# Shaping a minibinder against an Lrp/AsnC regulator

The target is a transcriptional regulator of the Lrp/AsnC family, from Euryarchaeota. The site is a patch of β-strands and nearby loops, with aromatic and aliphatic side chains alongside a few charged ones.

Target sequence, possibly a single domain: MVVAFALIVGDAGKEKKILESLKSMKEVEEAYIVYGEYDIVVKVNVEQLKDLDPFLTEKIRNIDGVQMTSTMIAL

Starting minibinder, 87 residues: SSSADAALEALFRAMFGPDIDPAEIAKNKKLSADVIAAMARMMEGEPPDTLRRMISALEALVDSDEYSEEEKDKFREAIDIFRERLQ

Predicted starting complex, target first:
């Protein structure tokens, strides 16, 4: 299992819709709206490191209103 | 430089391992206190030694002059959660 944090910037007013979409994904363990330079912090759990980039690019970044993501991998 | 920078480095090494890239630490020290505290709280399931290291680092952030009392309260909330886990 690989744990990572995704930090998300979204369109103004879309934060709750983005959060709901994230929480429907099995790879999303936890997600919270936050304040500062990012809008949402997501704890992601995938089987292998190679699964992380496809999940980020094909699932998270395709959510309506997601503008930018930044990722940190936990050990 | 500052004591807050050292505390953030210690926190990130506790969360992400001792071999975290210094460039990632530098990028992450610009994160808001809200983001830092949220990430820390999401790590509450970690082993006791990791939680203790995170507490020590968060306490150093609370003791620094770099954060407002409002921001420090977010760090204190994470510390409280970890201490409950350790009991």
């Amino acid at each position: 299992m690989v744990v990572a944090f995704a930090l998300i910037v979204g369109d103004a007013g879309k934060e709750k819709k983005i959060l709901e979409s994230l929480k429907s994904m099995k790879e999303v363990e936890e997600a919270y709206i936050v304040y500062g330079e990012y809008d949402i912090v997501v704890k992601v759990n995938v089987e292998q490191l190679k699964d992380l980039d496809p999940f980020l690019t094909e699932k998270i970044r395709n959510i309506d209103g997601v503008q930018m993501t930044s990722t940190m991998i936990a050990l | 430089s500052s004591s807050a920078d050292a505390a953030l480095e210690a926190l990130f090494r506790a969360m992400f391992g001792p071999d975290i890239d210094p460039a990632e630490i530098a990028k992450n020290k610009k994160l808001s206190a809200d983001v830092i505290a949220a990430m820390a709280r999401m790590m509450e399931g970690e082993p006791p030694d990791t939680l203790r290291r995170m507490i020590s680092a968060l306490e150093a952030l609370v003791d620094s002059d770099e954060y407002s009392e409002e921001e420090k309260d977010k760090f204190r909330e994470a510390i409280d959660i970890f201490r409950e886990r350790l009991q």

All structures and shifts in binding here come from computation, not experiment. Each round applies swaps to the working design, the best binder so far. Target residues are always marked as such, and all others belong to the binder.

## The strand face and its neighbouring loops

Q: What does N28D+A38S+M39R do?

A: It scores far below the starting design. N28 in helix 2 originally rests against target M72. In helix 3, A38 grazes target V34, while M39 covers target F5 and M72. The variant cannot be placed reliably on the target. Burying arginine's charge against nonpolar side chains is a plausible cause, though the other swaps may contribute.

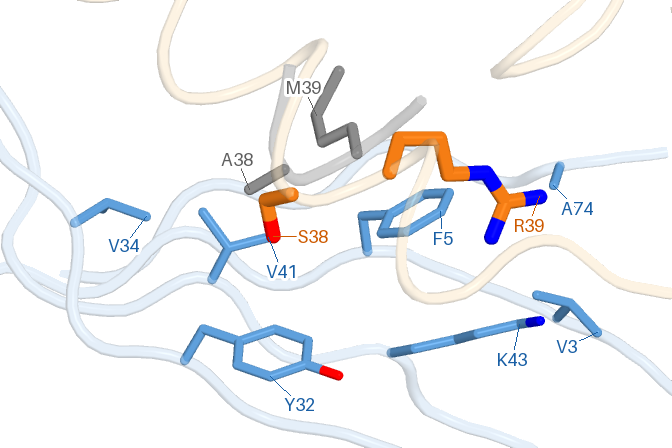
M39R and A38S overlaid on the earlier pose near target F5, V34 and V41, with old side chains gray, new ones orange and target residues blue. Here and below, any dashes link polar atoms that lie close in one sampled model; the description keeps to bonds found in a majority of the models.

Q: How does E24F+L31Q fare?

A: The pair is predicted to diminish binding. E24 in helix 2 only skims target M72, but the loop residue L31 nestles against target L7 and Y38. No dependable pose emerges afterward, perhaps because polar glutamine replaces leucine's greasy surface poorly.

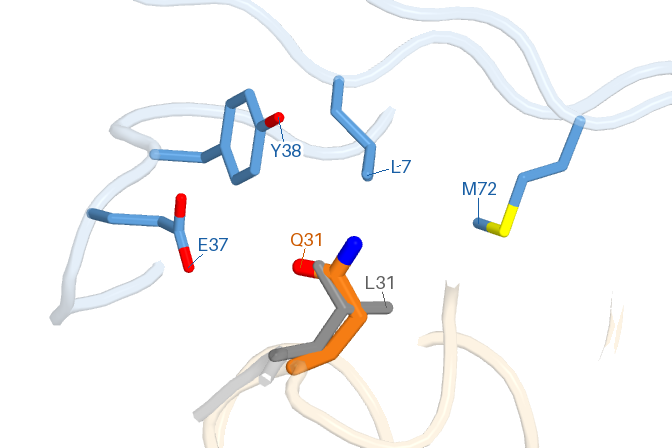
L31Q beside target L7 and Y38.

Q: What about F16V+L31T+S32F?

A: This scores below the working design. F16 in helix 1 lies across target F5, M72, I73 and A74, and the loop residue S32 hydrogen-bonds to the backbone of target Y35. The new contacts are uncertain, but the swaps shrink two hydrophobic side chains and remove serine's hydroxyl, any of which could matter.

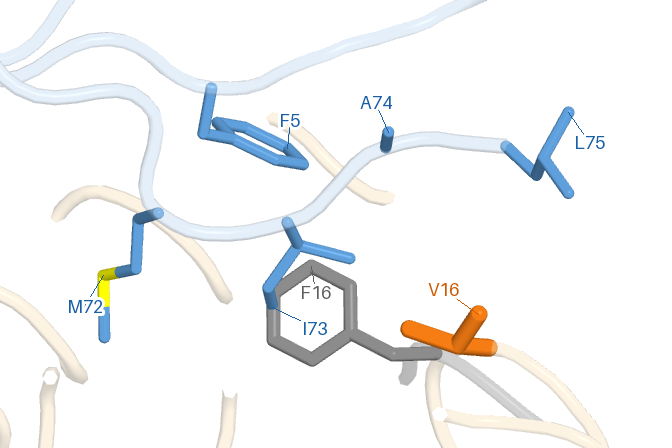
F16V near target F5, M72, I73 and A74.

## Helices 1 and 3 across the site

Q: What happens with F16L+D34E?

A: It scores level with the working design and is not kept. L16 still touches target F5 and A74, loses target M72 and I73, and gains a backbone-to-backbone hydrogen bond with target L75. In helix 3, E34 retains aspartate's packing against target V34 and Y35 but drops the hydrogen bond to the latter's backbone. Gains and losses may cancel.

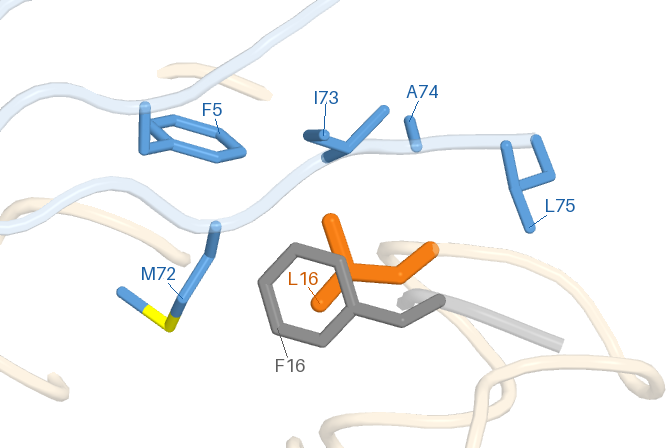
F16L with target F5, A74 and L75.

Q: And F16W+S32Q+D34E?

A: These swaps are predicted to diminish binding, and they leave no trustworthy pose. Tryptophan may be too bulky beside target F5 and M72. The other swaps lengthen both residues that hydrogen-bond to the backbone of target Y35, which could upset that geometry.

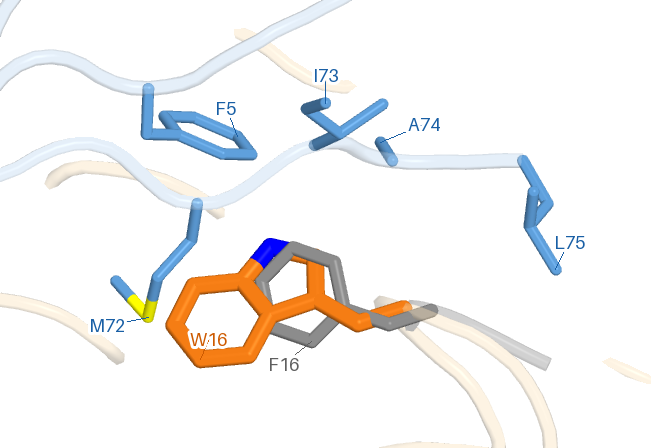
F16W laid onto the earlier pose, near target F5, M72 and A74.

Q: Where does D34V+M39L land?

A: It scores below the working design. Valine cannot make a side-chain hydrogen bond to target Y35, and branched leucine may fit target F5 and M72 less well than flexible methionine. Without a reliable pose, both ideas remain inferences.

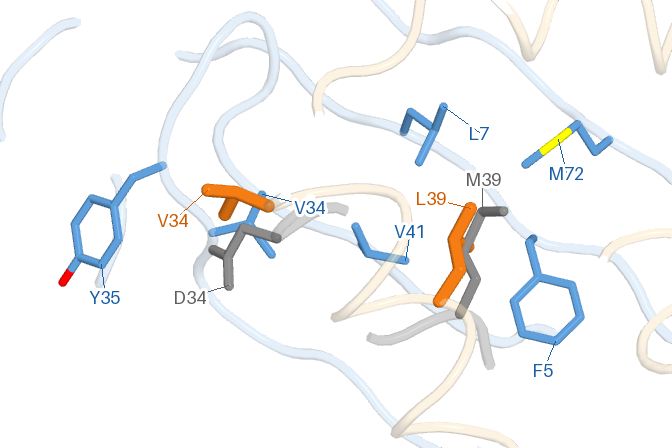
M39L and D34V with target F5, M72, V34 and Y35.

Q: What comes of F16I+D34Y+M42E?

A: The trio is predicted to diminish binding sharply. M42 in helix 3 reaches target F5, E30, Y32, V41 and K43, and its backbone hydrogen-bonds to that lysine. The variant's placement is unresolved. Glutamate would bring a negative charge into a partly hydrophobic niche beside target E30, a likely cost on top of any at positions 16 and 34.

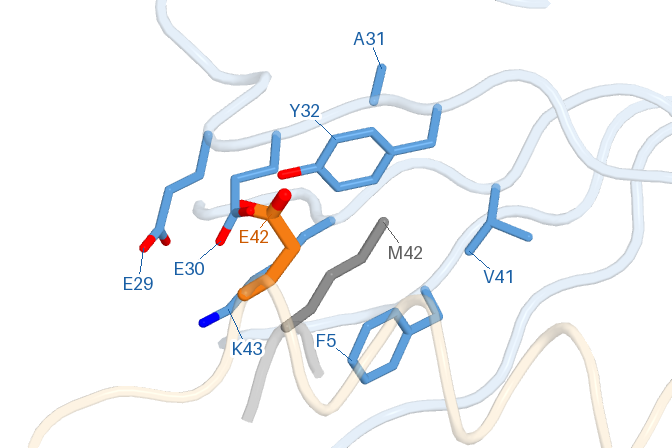
M42E superimposed on the earlier pose, among target F5, E30, Y32, V41 and K43.

Q: How does K27R+D34Y compare?

A: Predicted binding is about unchanged, so the working design stays. K27 in helix 2 hydrogen-bonds to target S70, whereas R27 finds no lasting partner. Y34 keeps only the packing against target Y35. Neither lost hydrogen bond seems essential, which points suspicion for the previous round toward F16I or M42E.

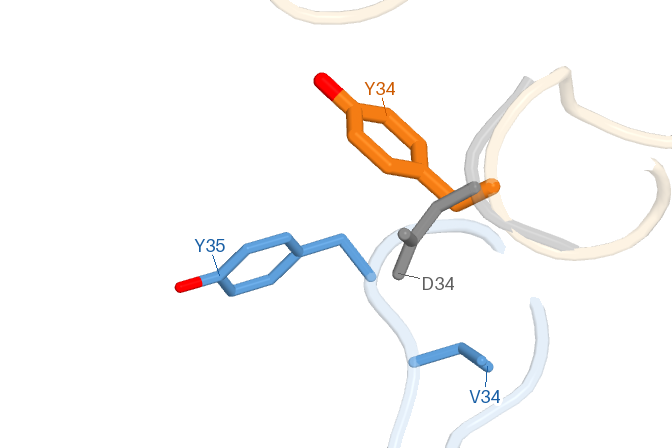
D34Y next to target V34 and Y35.

Q: What does F16V+M42Y give?

A: It scores far below the working design, with no convincing pose. Valine offers less surface than F16, and a rigid tyrosine ring may not fit where methionine bends among target F5, Y32 and V41.

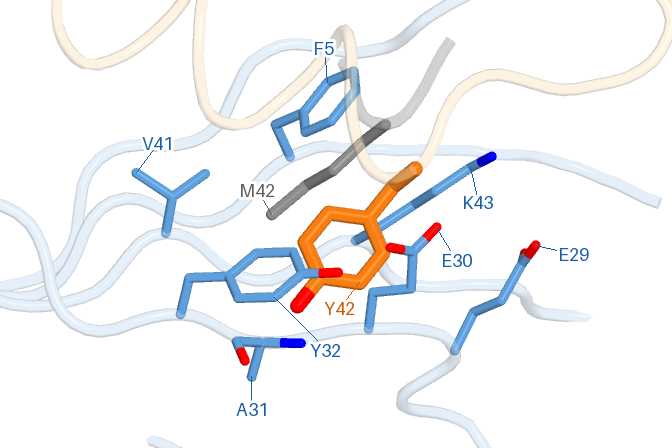
M42Y overlaid on the earlier pose, with target F5, Y32, V41 and K43.

## Around target M72, F5 and E30

Q: What is the effect of F16L+E24Q?

A: The pair scores far above the working design and is carried forward. L16 gives up target I73 but holds target F5, M72 and A74, adding the backbone hydrogen bond with target L75. Q24 settles against target M72, which glutamate only brushed, and a neutral amide plausibly suits that nonpolar neighbour better. F16L made little difference alongside D34E, so E24Q or the combination may be responsible, but neither swap is tested alone.

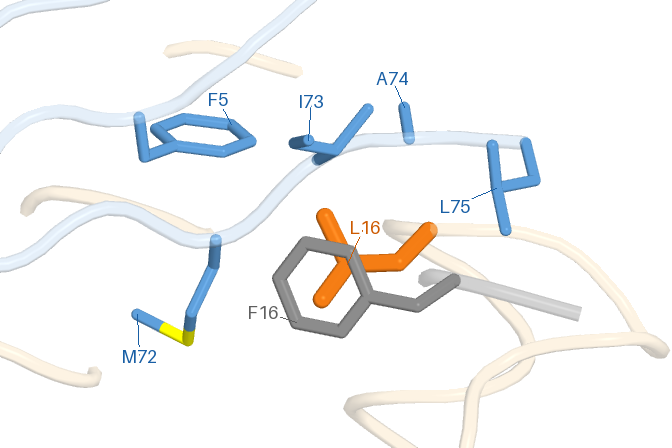
F16L against target F5, M72, A74 and L75.

Q: How about E44R+G45D, in the loop after helix 3?

A: This is predicted to boost binding, and both swaps are kept. Neither position had a steady partner on the target. R44 now forms a salt bridge with target E30, while D45 stays free and M42 loses a contact with target A31. The new charge pairing is the likeliest explanation, although D45 could influence the loop's shape.

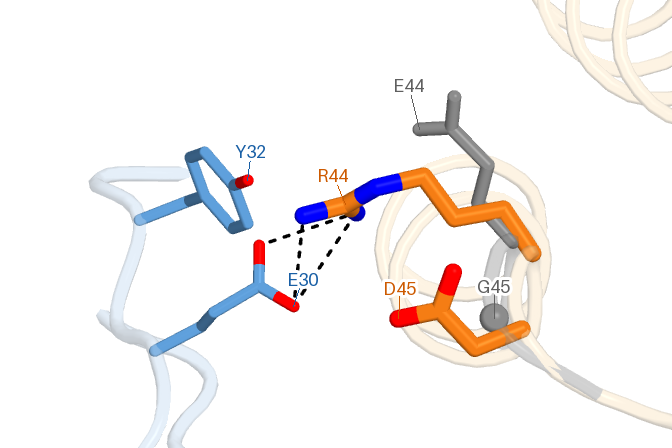
E44R and G45D near target E30 and Y32.

Q: What follows from M39K+M43I?

A: The variant scores far below the working design. Both helix 3 methionines lean on target F5, and no reliable pose survives their replacement. As with M39R, a charge at position 39 probably suits this surface badly, though β-branched isoleucine could also disturb the packing.

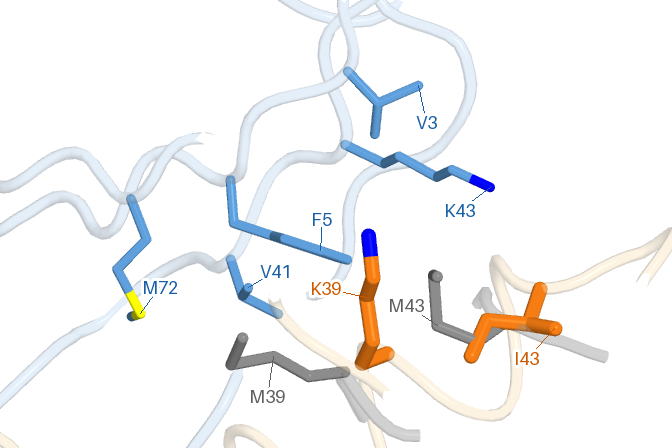
M39K and M43I laid onto the earlier pose, near target F5, V41 and M72.

Q: What does K30E+R41M change?

A: It is predicted to diminish binding greatly. Beforehand, K30 in helix 2 grazes target E37, and R41 in helix 3 has no consistent target contact. Afterward the binder sits differently, with E30 skimming target Y32 and M41 against target M72. Repulsion from target E37 or a new hydrophobic patch might drive the shift.

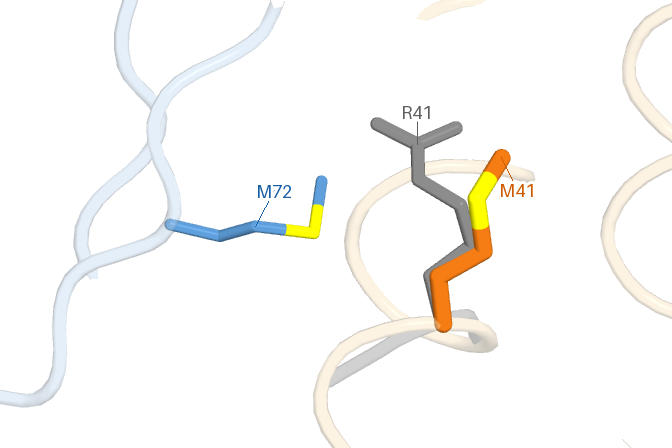
R41M beside target M72, with the old binder laid onto the new pose.

## Helix 2 and the strand from target S70 to I73

Q: How does K27R+E71D+R83K do?

A: It scores on a par with the working design and is set aside. In this design, position 27 has no steady hold on the target as either lysine or arginine, and neither do positions 71 and 83 in helix 5. Every swap preserves charge, consistent with the flat result.

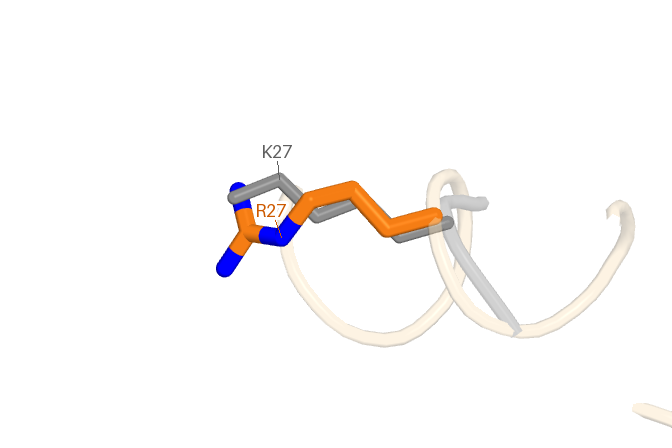
K27R, with no target residue near enough to draw.

Q: And N28A+I81V+R83K?

A: This scores above the working design and replaces it. Position 28 only brushes target M72 before and after, and the helix 5 swaps make no steady target contact. Elsewhere, Q24 gains a hydrogen bond to the backbone of target I73. K27 gains one to the backbone of target T71 and packs against target M72, which M39 releases. Small, helix-friendly alanine may help helix 2 settle along the strand, but its role is not isolated.

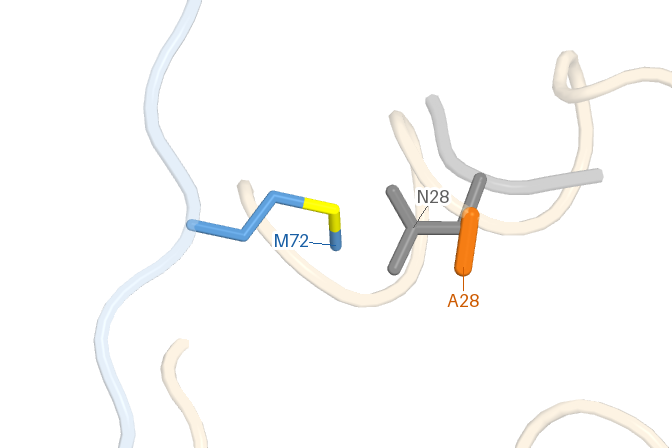
N28A next to target M72.

Q: What results from Q24D+K27F+D34I?

A: The combination is predicted to diminish binding and is dropped. The shorter D24 loses the bond to target I73. F27 trades hydrogen bonds with target S70 and T71 for packing against target L7, Y38 and S70, while staying on target M72. I34 keeps only its packing with target Y35. S32 also switches from target Y35 to target E37, and V35 from target V34 to target L7. The added hydrophobic contact apparently fails to repay the lost hydrogen bonds.

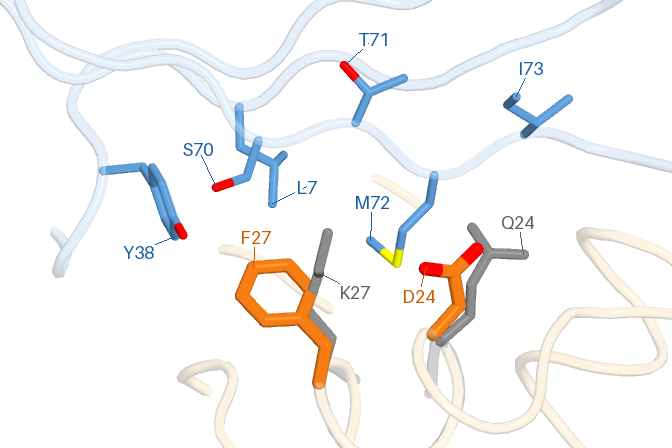
K27F and Q24D with target L7, Y38, S70, T71, M72 and I73.

## The interface as a whole

The best design carries F16L+E24Q+N28A+E44R+G45D+I81V+R83K. It scores far above the start, and its interface is predicted with confidence.

Final sequence: SSSADAALEALFRAMLGPDIDPAQIAKAKKLSADVIAAMARMMRDEPPDTLRRMISALEALVDSDEYSEEEKDKFREAIDVFKERLQ

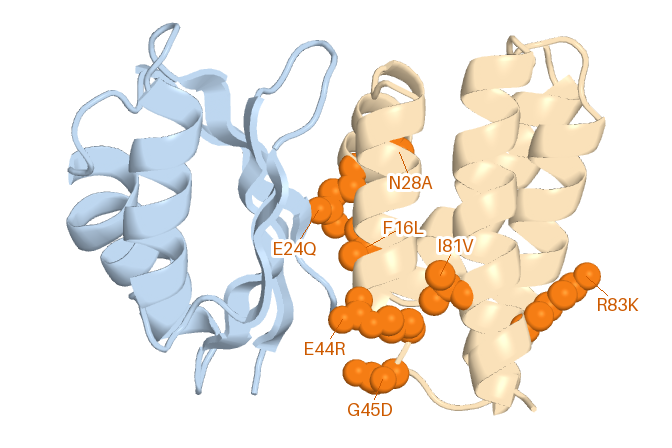
The final complex, with the target pale blue, the binder pale orange and side chains that differ from the start as orange spheres.

The predictions favor a hydrophobic centre over target F5 and M72. Leucine at 16 touches both, F12 meets target M72, and methionines at 39, 42 and 43 gather around target F5. To the side, L31 and V35 cover target Y38 and V34.

Around that centre, they favor well-matched polar groups: Q24 and K27 bonding to the target's strand backbone with a small A28 nearby, S32 and D34 bonding to the backbone of target Y35, and R44 opposite target E30. Position 34 appears to allow some variety.

Because the swaps come in groups, the warnings are tentative. The predictions argue against charge at 39 or 42, tyrosine at 42, polar residues at 31, and tryptophan or β-branched residues at 16. They also disfavor K30E+R41M, and giving up the hydrogen bonds at 24, 27 and 34 together in exchange for more hydrophobic surface.